# Design review: a nanobody against ribosomal protein L18E

The nanobody covers a surface of ribosomal protein L18E, from the TACK group of archaea, where the N-terminal tail and helix lie beside a strand and short helix from late in the chain. This surface mixes hydrophobic side chains with lysines on one side and acidic residues on the other.

Target sequence: MVSHRYLAKKKLRTLKNYSKLWKVVYRYVKRPRRKMVEVNVEKLNYLTREGDIAVVPGVVLGGGKIDHKITVVAVSFTKGSLKKLEEAGCKYIYMWELDEPPRGPNIKLII

Starting nanobody: DVQLVESGGGLVQPGGSLRLSCAASESISRFFLLAWYRQGPGEQRELVAVIFSDGTTDYADSVKGRFTISRDNAKNMVYLLMSNLRPEDTAVYYCNRGSRGPWGQGTQVTVSS

A model of the two together, with the target as the first chain:
Amino acid sequence: MVSHRYLAKKKLRTLKNYSKLWKVVYRYVKRPRRKMVEVNVEKLNYLTREGDIAVVPGVVLGGGKIDHKITVVAVSFTKGSLKKLEEAGCKYIYMWELDEPPRGPNIKLII
Amino acid sequence: DVQLVESGGGLVQPGGSLRLSCAASESISRFFLLAWYRQGPGEQRELVAVIFSDGTTDYADSVKGRFTISRDNAKNMVYLLMSNLRPEDTAVYYCNRGSRGPWGQGTQVTVSS
Repeated sequence: MVSHRYLAKKKLRTLKNYSKLWKVVYRYVKRPRRKMVEVNVEKLNYLTREGDIAVVPGVVLGGGKIDHKITVVAVSFTKGSLKKLEEAGCKYIYMWELDEPPRGPNIKLII
Repeated sequence: DVQLVESGGGLVQPGGSLRLSCAASESISRFFLLAWYRQGPGEQRELVAVIFSDGTTDYADSVKGRFTISRDNAKNMVYLLMSNLRPEDTAVYYCNRGSRGPWGQGTQVTVSS
């Protein structure tokens, strides 16, 4: 079976070479499934400003609210989280779908 | 944008075979993956088979051992060879380089006795 986690791990074998950030992301994503990072949208809301790029090395969950536009790169997203991200005008990207790592000063690793 | 055009679907009896084709508008050799998805009546689109840039493949459990994905980089083609078809394989089949659109028109496969 092909899962978002499997695809992300495979993609990160090359992404990890891009920067220290992506090496850290790879380390978190390689952890056993029971230890996978889980981040609710409310934590994204609290830790980001409009225009930020949030990198979550795990699953984004639908708990709470998000009220500003960001780009979220994650291993996977729950249905509830996608609904809330779309309602707030956010852009979401599955990690394996990255053609190239995002660039800019407003990239935040969120665990 | 890369355009991917699916073809090769049709009506087939249970146990039969079909080969689906996916023609790409540009070189496919550098895509991280190419995949076949399917969507049955009233169902969500599901991943069926994937081929990665390194040539490795993977399959949904429901088709493992019956379907084979392959690629021809020189022709910019991706194929899905479907064998031992079952009624539950009835769906519109789509080729894509990601999990999101744009999606093509797809190609209908109908398995009926």

Numbering runs sequentially along each chain and follows no antibody scheme. All structures and binding outcomes here are predictions, with no experimental measurements behind them.

At the start, binder F32, L33 and F52 cover target Y6, L7, K10, K11 and W96, while CDR3 reaches target Y92, W96, E97 and D99. Each variant is made from and compared with the template, the best design so far.

## 1. G98K

G98K, in CDR3, is predicted to strengthen binding. The glycine only grazes target W96 and E97, whereas the lysine rests against E97. Added packing and a positive charge near an acidic patch may both help. This variant becomes the template.

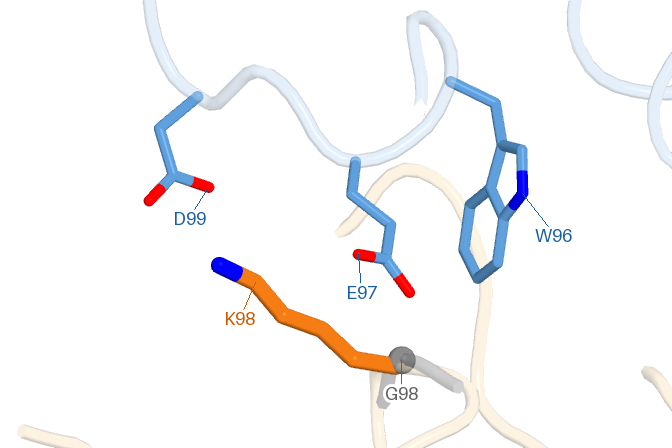
G98K beside target W96, E97 and D99, with the old side chain gray, the new one orange and target residues blue. The close-ups each come from a single predicted structure, whose polar contacts are dashed; only those that persist from model to model count as bonds in the text.

## 2. Y59K and R100K

Together, Y59K in CDR2 and R100K in CDR3 rank higher. Binder position 59 makes no lasting contact before or after. K100 keeps the arginine's packing and hydrogen bond at target Y92 but gives up contact with Y94 and the salt bridge to E97. Meanwhile, binder K98 gains a salt bridge to target D99. Neither change can be credited alone, and both are carried forward.

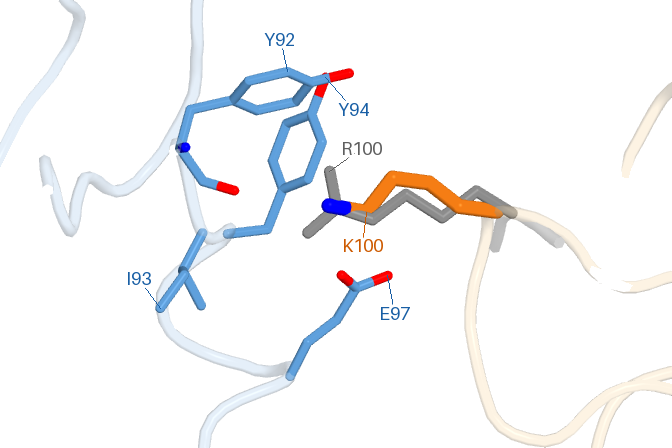
R100K with target Y92, I93, Y94 and E97.

## 3. L33I and F52I

Pairing L33I in CDR1 with F52I in CDR2 is expected to reduce affinity. I33 still meets target L7 and W96, but I52 reaches only L7, where the ring also covers Y6 and K10. Binder F32 loses target W96, framework L47 loses target V2, and the K98 salt bridge disappears. The template stands.

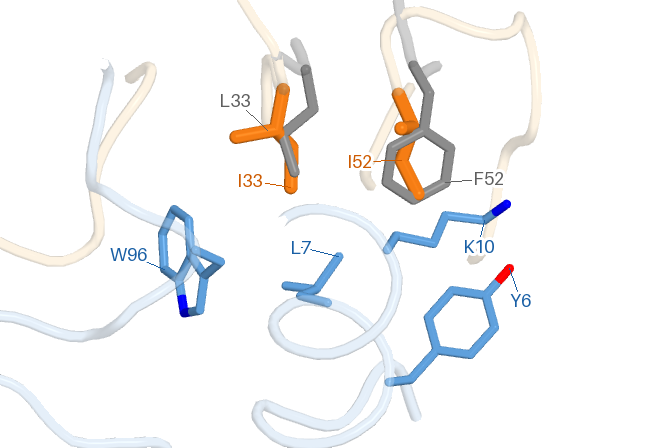
F52I and L33I with target Y6, L7, K10 and W96.

## 4. L33A and F52W

L33A with F52W makes a far poorer predicted binder. No reliable pose emerges, so the new contacts are unknown. Alanine probably leaves a gap against target L7 and W96, and tryptophan may be too bulky beside Y6, L7 and K10.

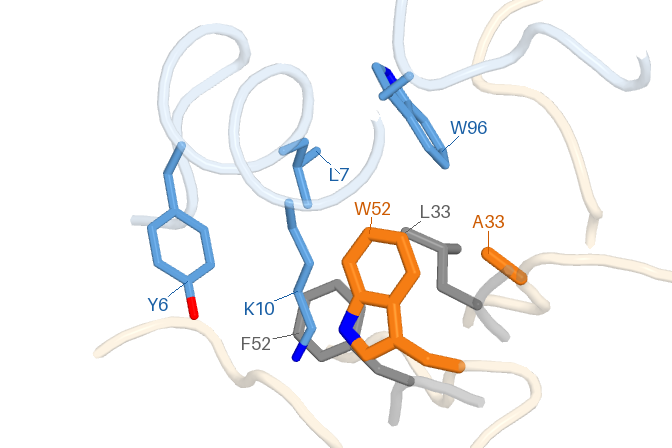
F52W and L33A near target Y6, L7, K10 and W96.

## 5. L33M and V50I

The variant carrying L33M and the CDR2 change V50I ranks lower. Methionine keeps target W96 but loses L7, while I50 only brushes V2 and L7. Binder L47 shifts from target V2 to M1. Losing leucine's link between the two helices is a plausible cost, though it is not isolated here.

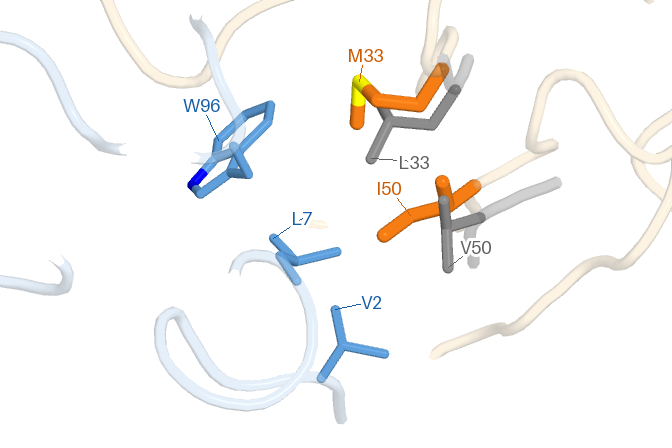
L33M and V50I with target V2, L7 and W96.

## 6. L34M, K98N and S99T

L34M in CDR1, with K98N and S99T in CDR3, is expected to enhance affinity. N98 gives up the salt bridge to target D99 but lies against both W96 and E97. T99 preserves serine's hydrogen bonds to E97 and adds packing there, plausibly through its extra methyl group. Position 34 has no stable contact either way. Binder D61 picks up target M1, while binder D54 loses its salt bridge to K10. All three changes enter the template, their separate contributions unresolved.

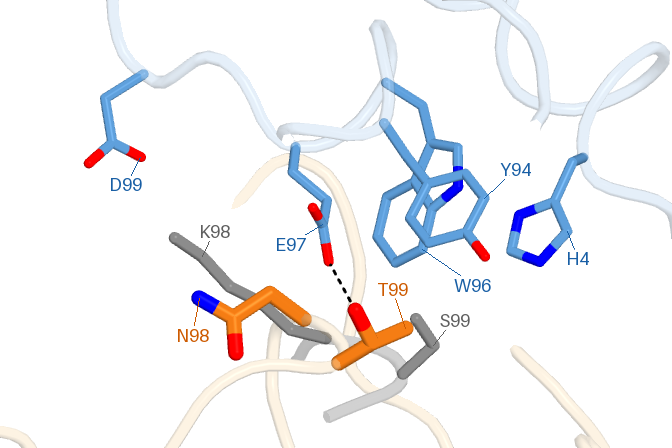
S99T and K98N with target H4, Y94, W96, E97 and D99.

## 7. F32S, L33P and D54T

Combining F32S and L33P in CDR1 with D54T in CDR2 is predicted to weaken binding greatly. The variant cannot be placed with confidence. Serine removes the ring covering target K10, K11 and W96, and proline may distort the neighboring backbone. Binder D54 has no steady contact in this template, so the CDR1 changes are the likelier causes.

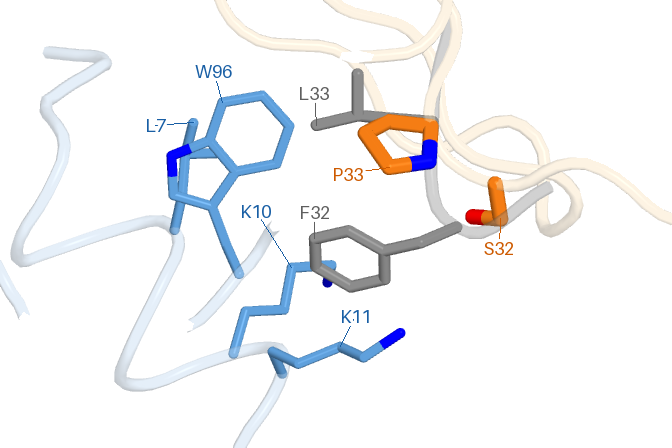
F32S and L33P laid onto the template's pose, with target L7, K10, K11 and W96.

## 8. D58Y, T99I and K100G

D58Y in CDR2, together with T99I and K100G, ranks far lower and yields no dependable pose. In this template, T99 hydrogen-bonds to target E97, and K100 forms a salt bridge with E97 while touching Y92. Isoleucine lacks the hydroxyl and glycine the whole side chain, so CDR3 probably loses much of its hold.

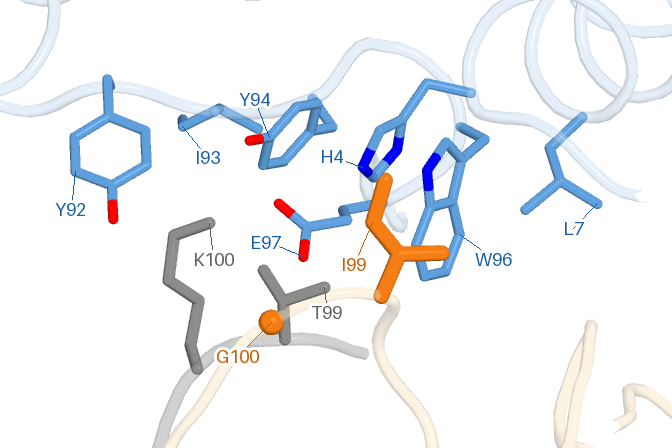
T99I and K100G laid onto the template's pose, with target H4, L7, Y92, I93, Y94, W96 and E97.

## 9. T56S and R97I

Expected affinity falls sharply with T56S in CDR2 and R97I in CDR3, and the binding geometry becomes uncertain. T56 only skims target K10, whereas R97 forms a salt bridge with target D99 that isoleucine cannot make. That loss is the more likely explanation.

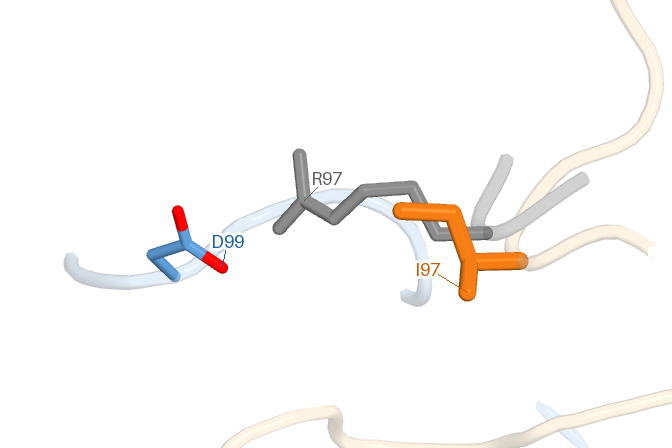
R97I with target D99.

## 10. D58Y

D58Y alone leaves predicted binding about the same. Aspartate touches target M1 and V2, and tyrosine touches V2 and Y6. Binder A60 replaces D61 against target M1, while binder V50 and N98 lose their packing against V2 and W96, respectively. The template is unchanged, and the result points to the CDR3 changes as the problem in variant 8.

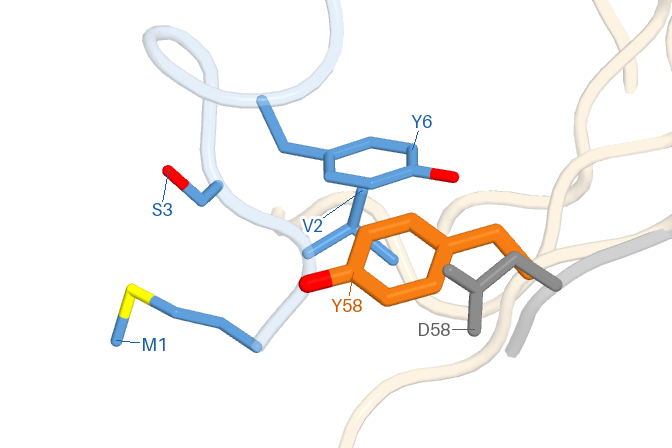
D58Y with target M1, V2, S3 and Y6.

## 11. D58N

D58N gives a better predicted binder. Asparagine leaves target M1 and V2 for Y6, with the same shifts at binder V50, A60, D61 and N98 that tyrosine produces. In addition, binder L47 forms a backbone-to-backbone hydrogen bond with target V2, and D54 regains its salt bridge to target K10. Since tyrosine also removes the charge and reaches Y6, these additional bonds seem the better explanation. N58 joins the template.

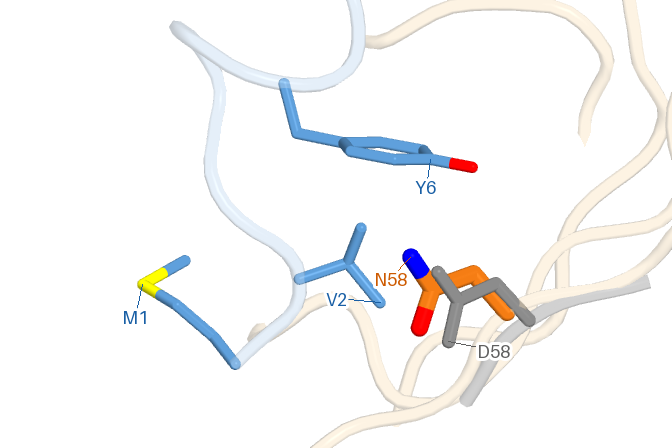
D58N with target M1, V2 and Y6.

## 12. F52V, K59L and R97F

F52V, K59L and R97F together are predicted to weaken binding severely. V52 retains target K10 but loses Y6 and L7. F97 trades the D99 salt bridge for a glancing contact with W96, and position 59 stays marginal. Binder V50 gains target L7, but L47 loses its hydrogen bond to V2 and N98 its packing against E97. The damage probably spans both hydrophobic and polar contacts.

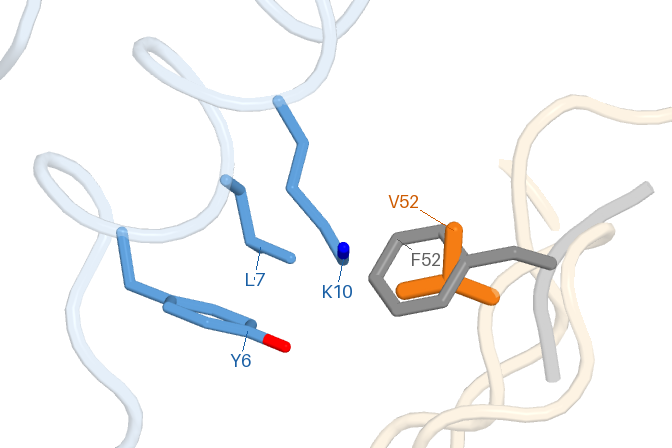
F52V with target Y6, L7 and K10.

## 13. F32D, N58I and K100F

A much poorer predicted binder results from F32D, N58I and K100F, with no trustworthy pose. Aspartate might seem suited to target K10 and K11, but it cannot replace a ring lying against those lysines and W96. F100 cannot form the salt bridge to target E97, and I58 may undo the arrangement seen with asparagine.

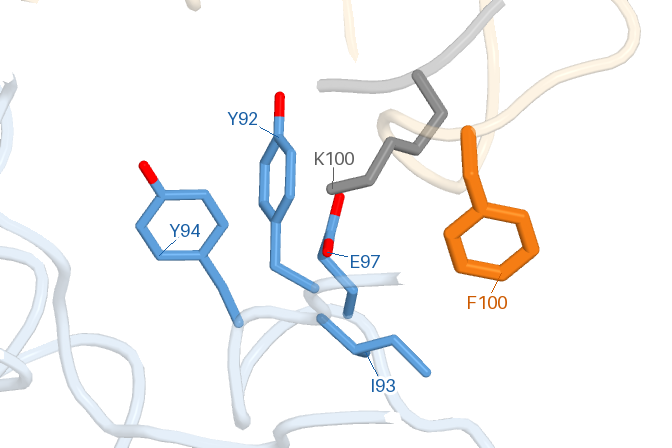
K100F with target Y92, I93, Y94 and E97.

## 14. L33E, F52L and D54I

With L33E, F52L and D54I, the design ranks far lower and has no convincing placement. Glutamate would put a charge against hydrophobic target L7 and W96, leucine removes the ring beside Y6, and isoleucine cannot pair with the charge of K10. Any of these could contribute.

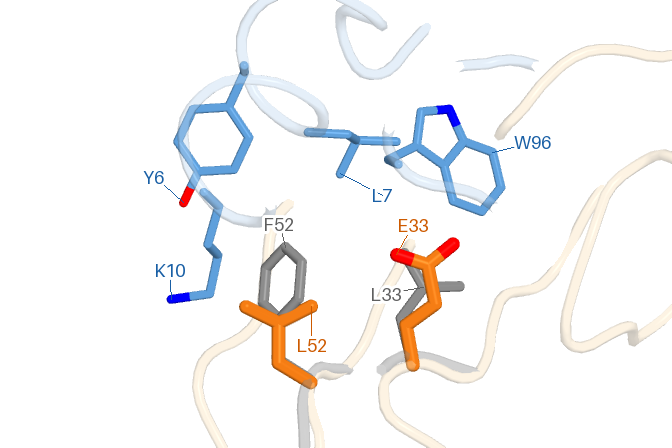
F52L and L33E laid onto the template's pose, with target Y6, L7, K10 and W96.

## 15. L33I

On its own, L33I is expected to reduce affinity. Isoleucine keeps target W96 but here loses L7, and renewed contact between binder N98 and W96 does not compensate. The two side chains are isomers, so shape appears to matter at this position beyond size and hydrophobicity.

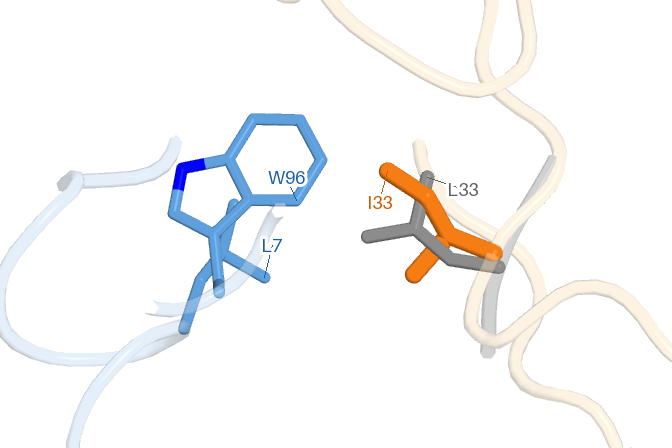
L33I with target L7 and W96.

## 16. F32L, K59F and R97Q

Predicted binding is far weaker with F32L, K59F and R97Q, and no reliable complex emerges. Leucine offers less surface to target K10, K11 and W96, and glutamine has no charge to pair with D99. Binder K59 hardly reaches target V2, making its replacement the less likely cause. The template is retained.

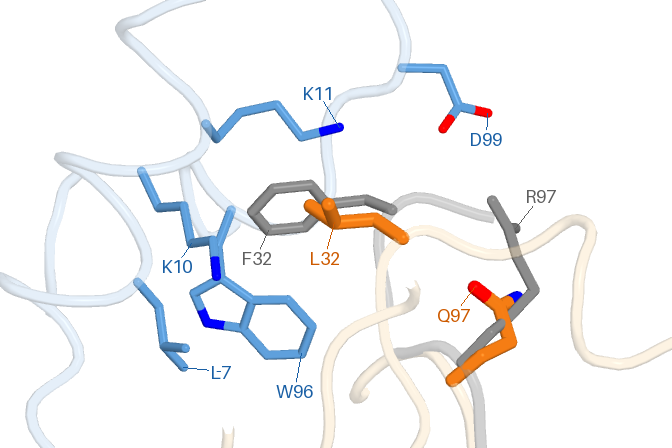
F32L and R97Q with target L7, K10, K11, W96 and D99.

## The final design and what the target favors

Variant 11 is the best design overall. It carries L34M, D58N, Y59K, G98N, S99T and R100K, ranks far higher than the start, and has a confidently predicted interface.

Final nanobody: DVQLVESGGGLVQPGGSLRLSCAASESISRFFLMAWYRQGPGEQRELVAVIFSDGTTNKADSVKGRFTISRDNAKNMVYLLMSNLRPEDTAVYYCNRNTKGPWGQGTQVTVSS

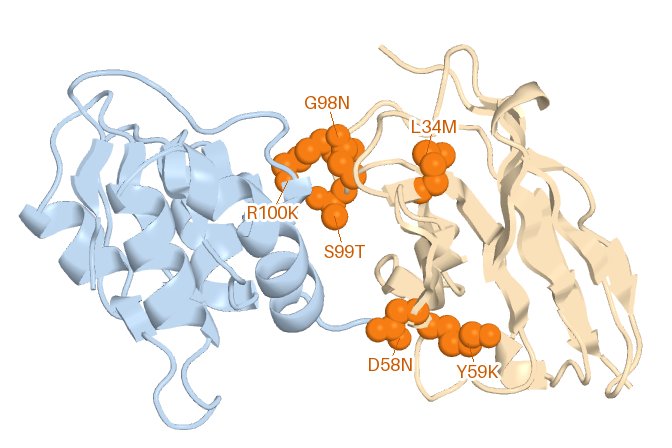
The final complex, with the target pale blue, the binder pale orange and side chains that differ from the start as orange spheres.

The predictions favor a closely fitted hydrophobic center: binder F32 over target K10, K11 and W96, L33 spanning L7 and W96, and F52 along Y6, L7 and K10. Every variant that alters this trio ranks lower, although only position 33 is tested alone.

In CDR3 they favor polar and positive side chains: R97 paired with target D99, asparagine at 98 against E97, threonine at 99 hydrogen-bonding to E97, and K100 reaching E97 and the Y92 backbone. Toward the target's N-terminus, they prefer asparagine at binder position 58, accompanied by the L47 backbone bond to target V2 and the D54 salt bridge to target K10. Binder positions 34 and 59 contribute little direct contact.

On this computed evidence, the changes to avoid are those that shrink, reshape or charge the hydrophobic trio, and those that strip the charges from positions 97 and 100 or the hydroxyl from 99, bearing in mind that these CDR3 losses are tested only in combination.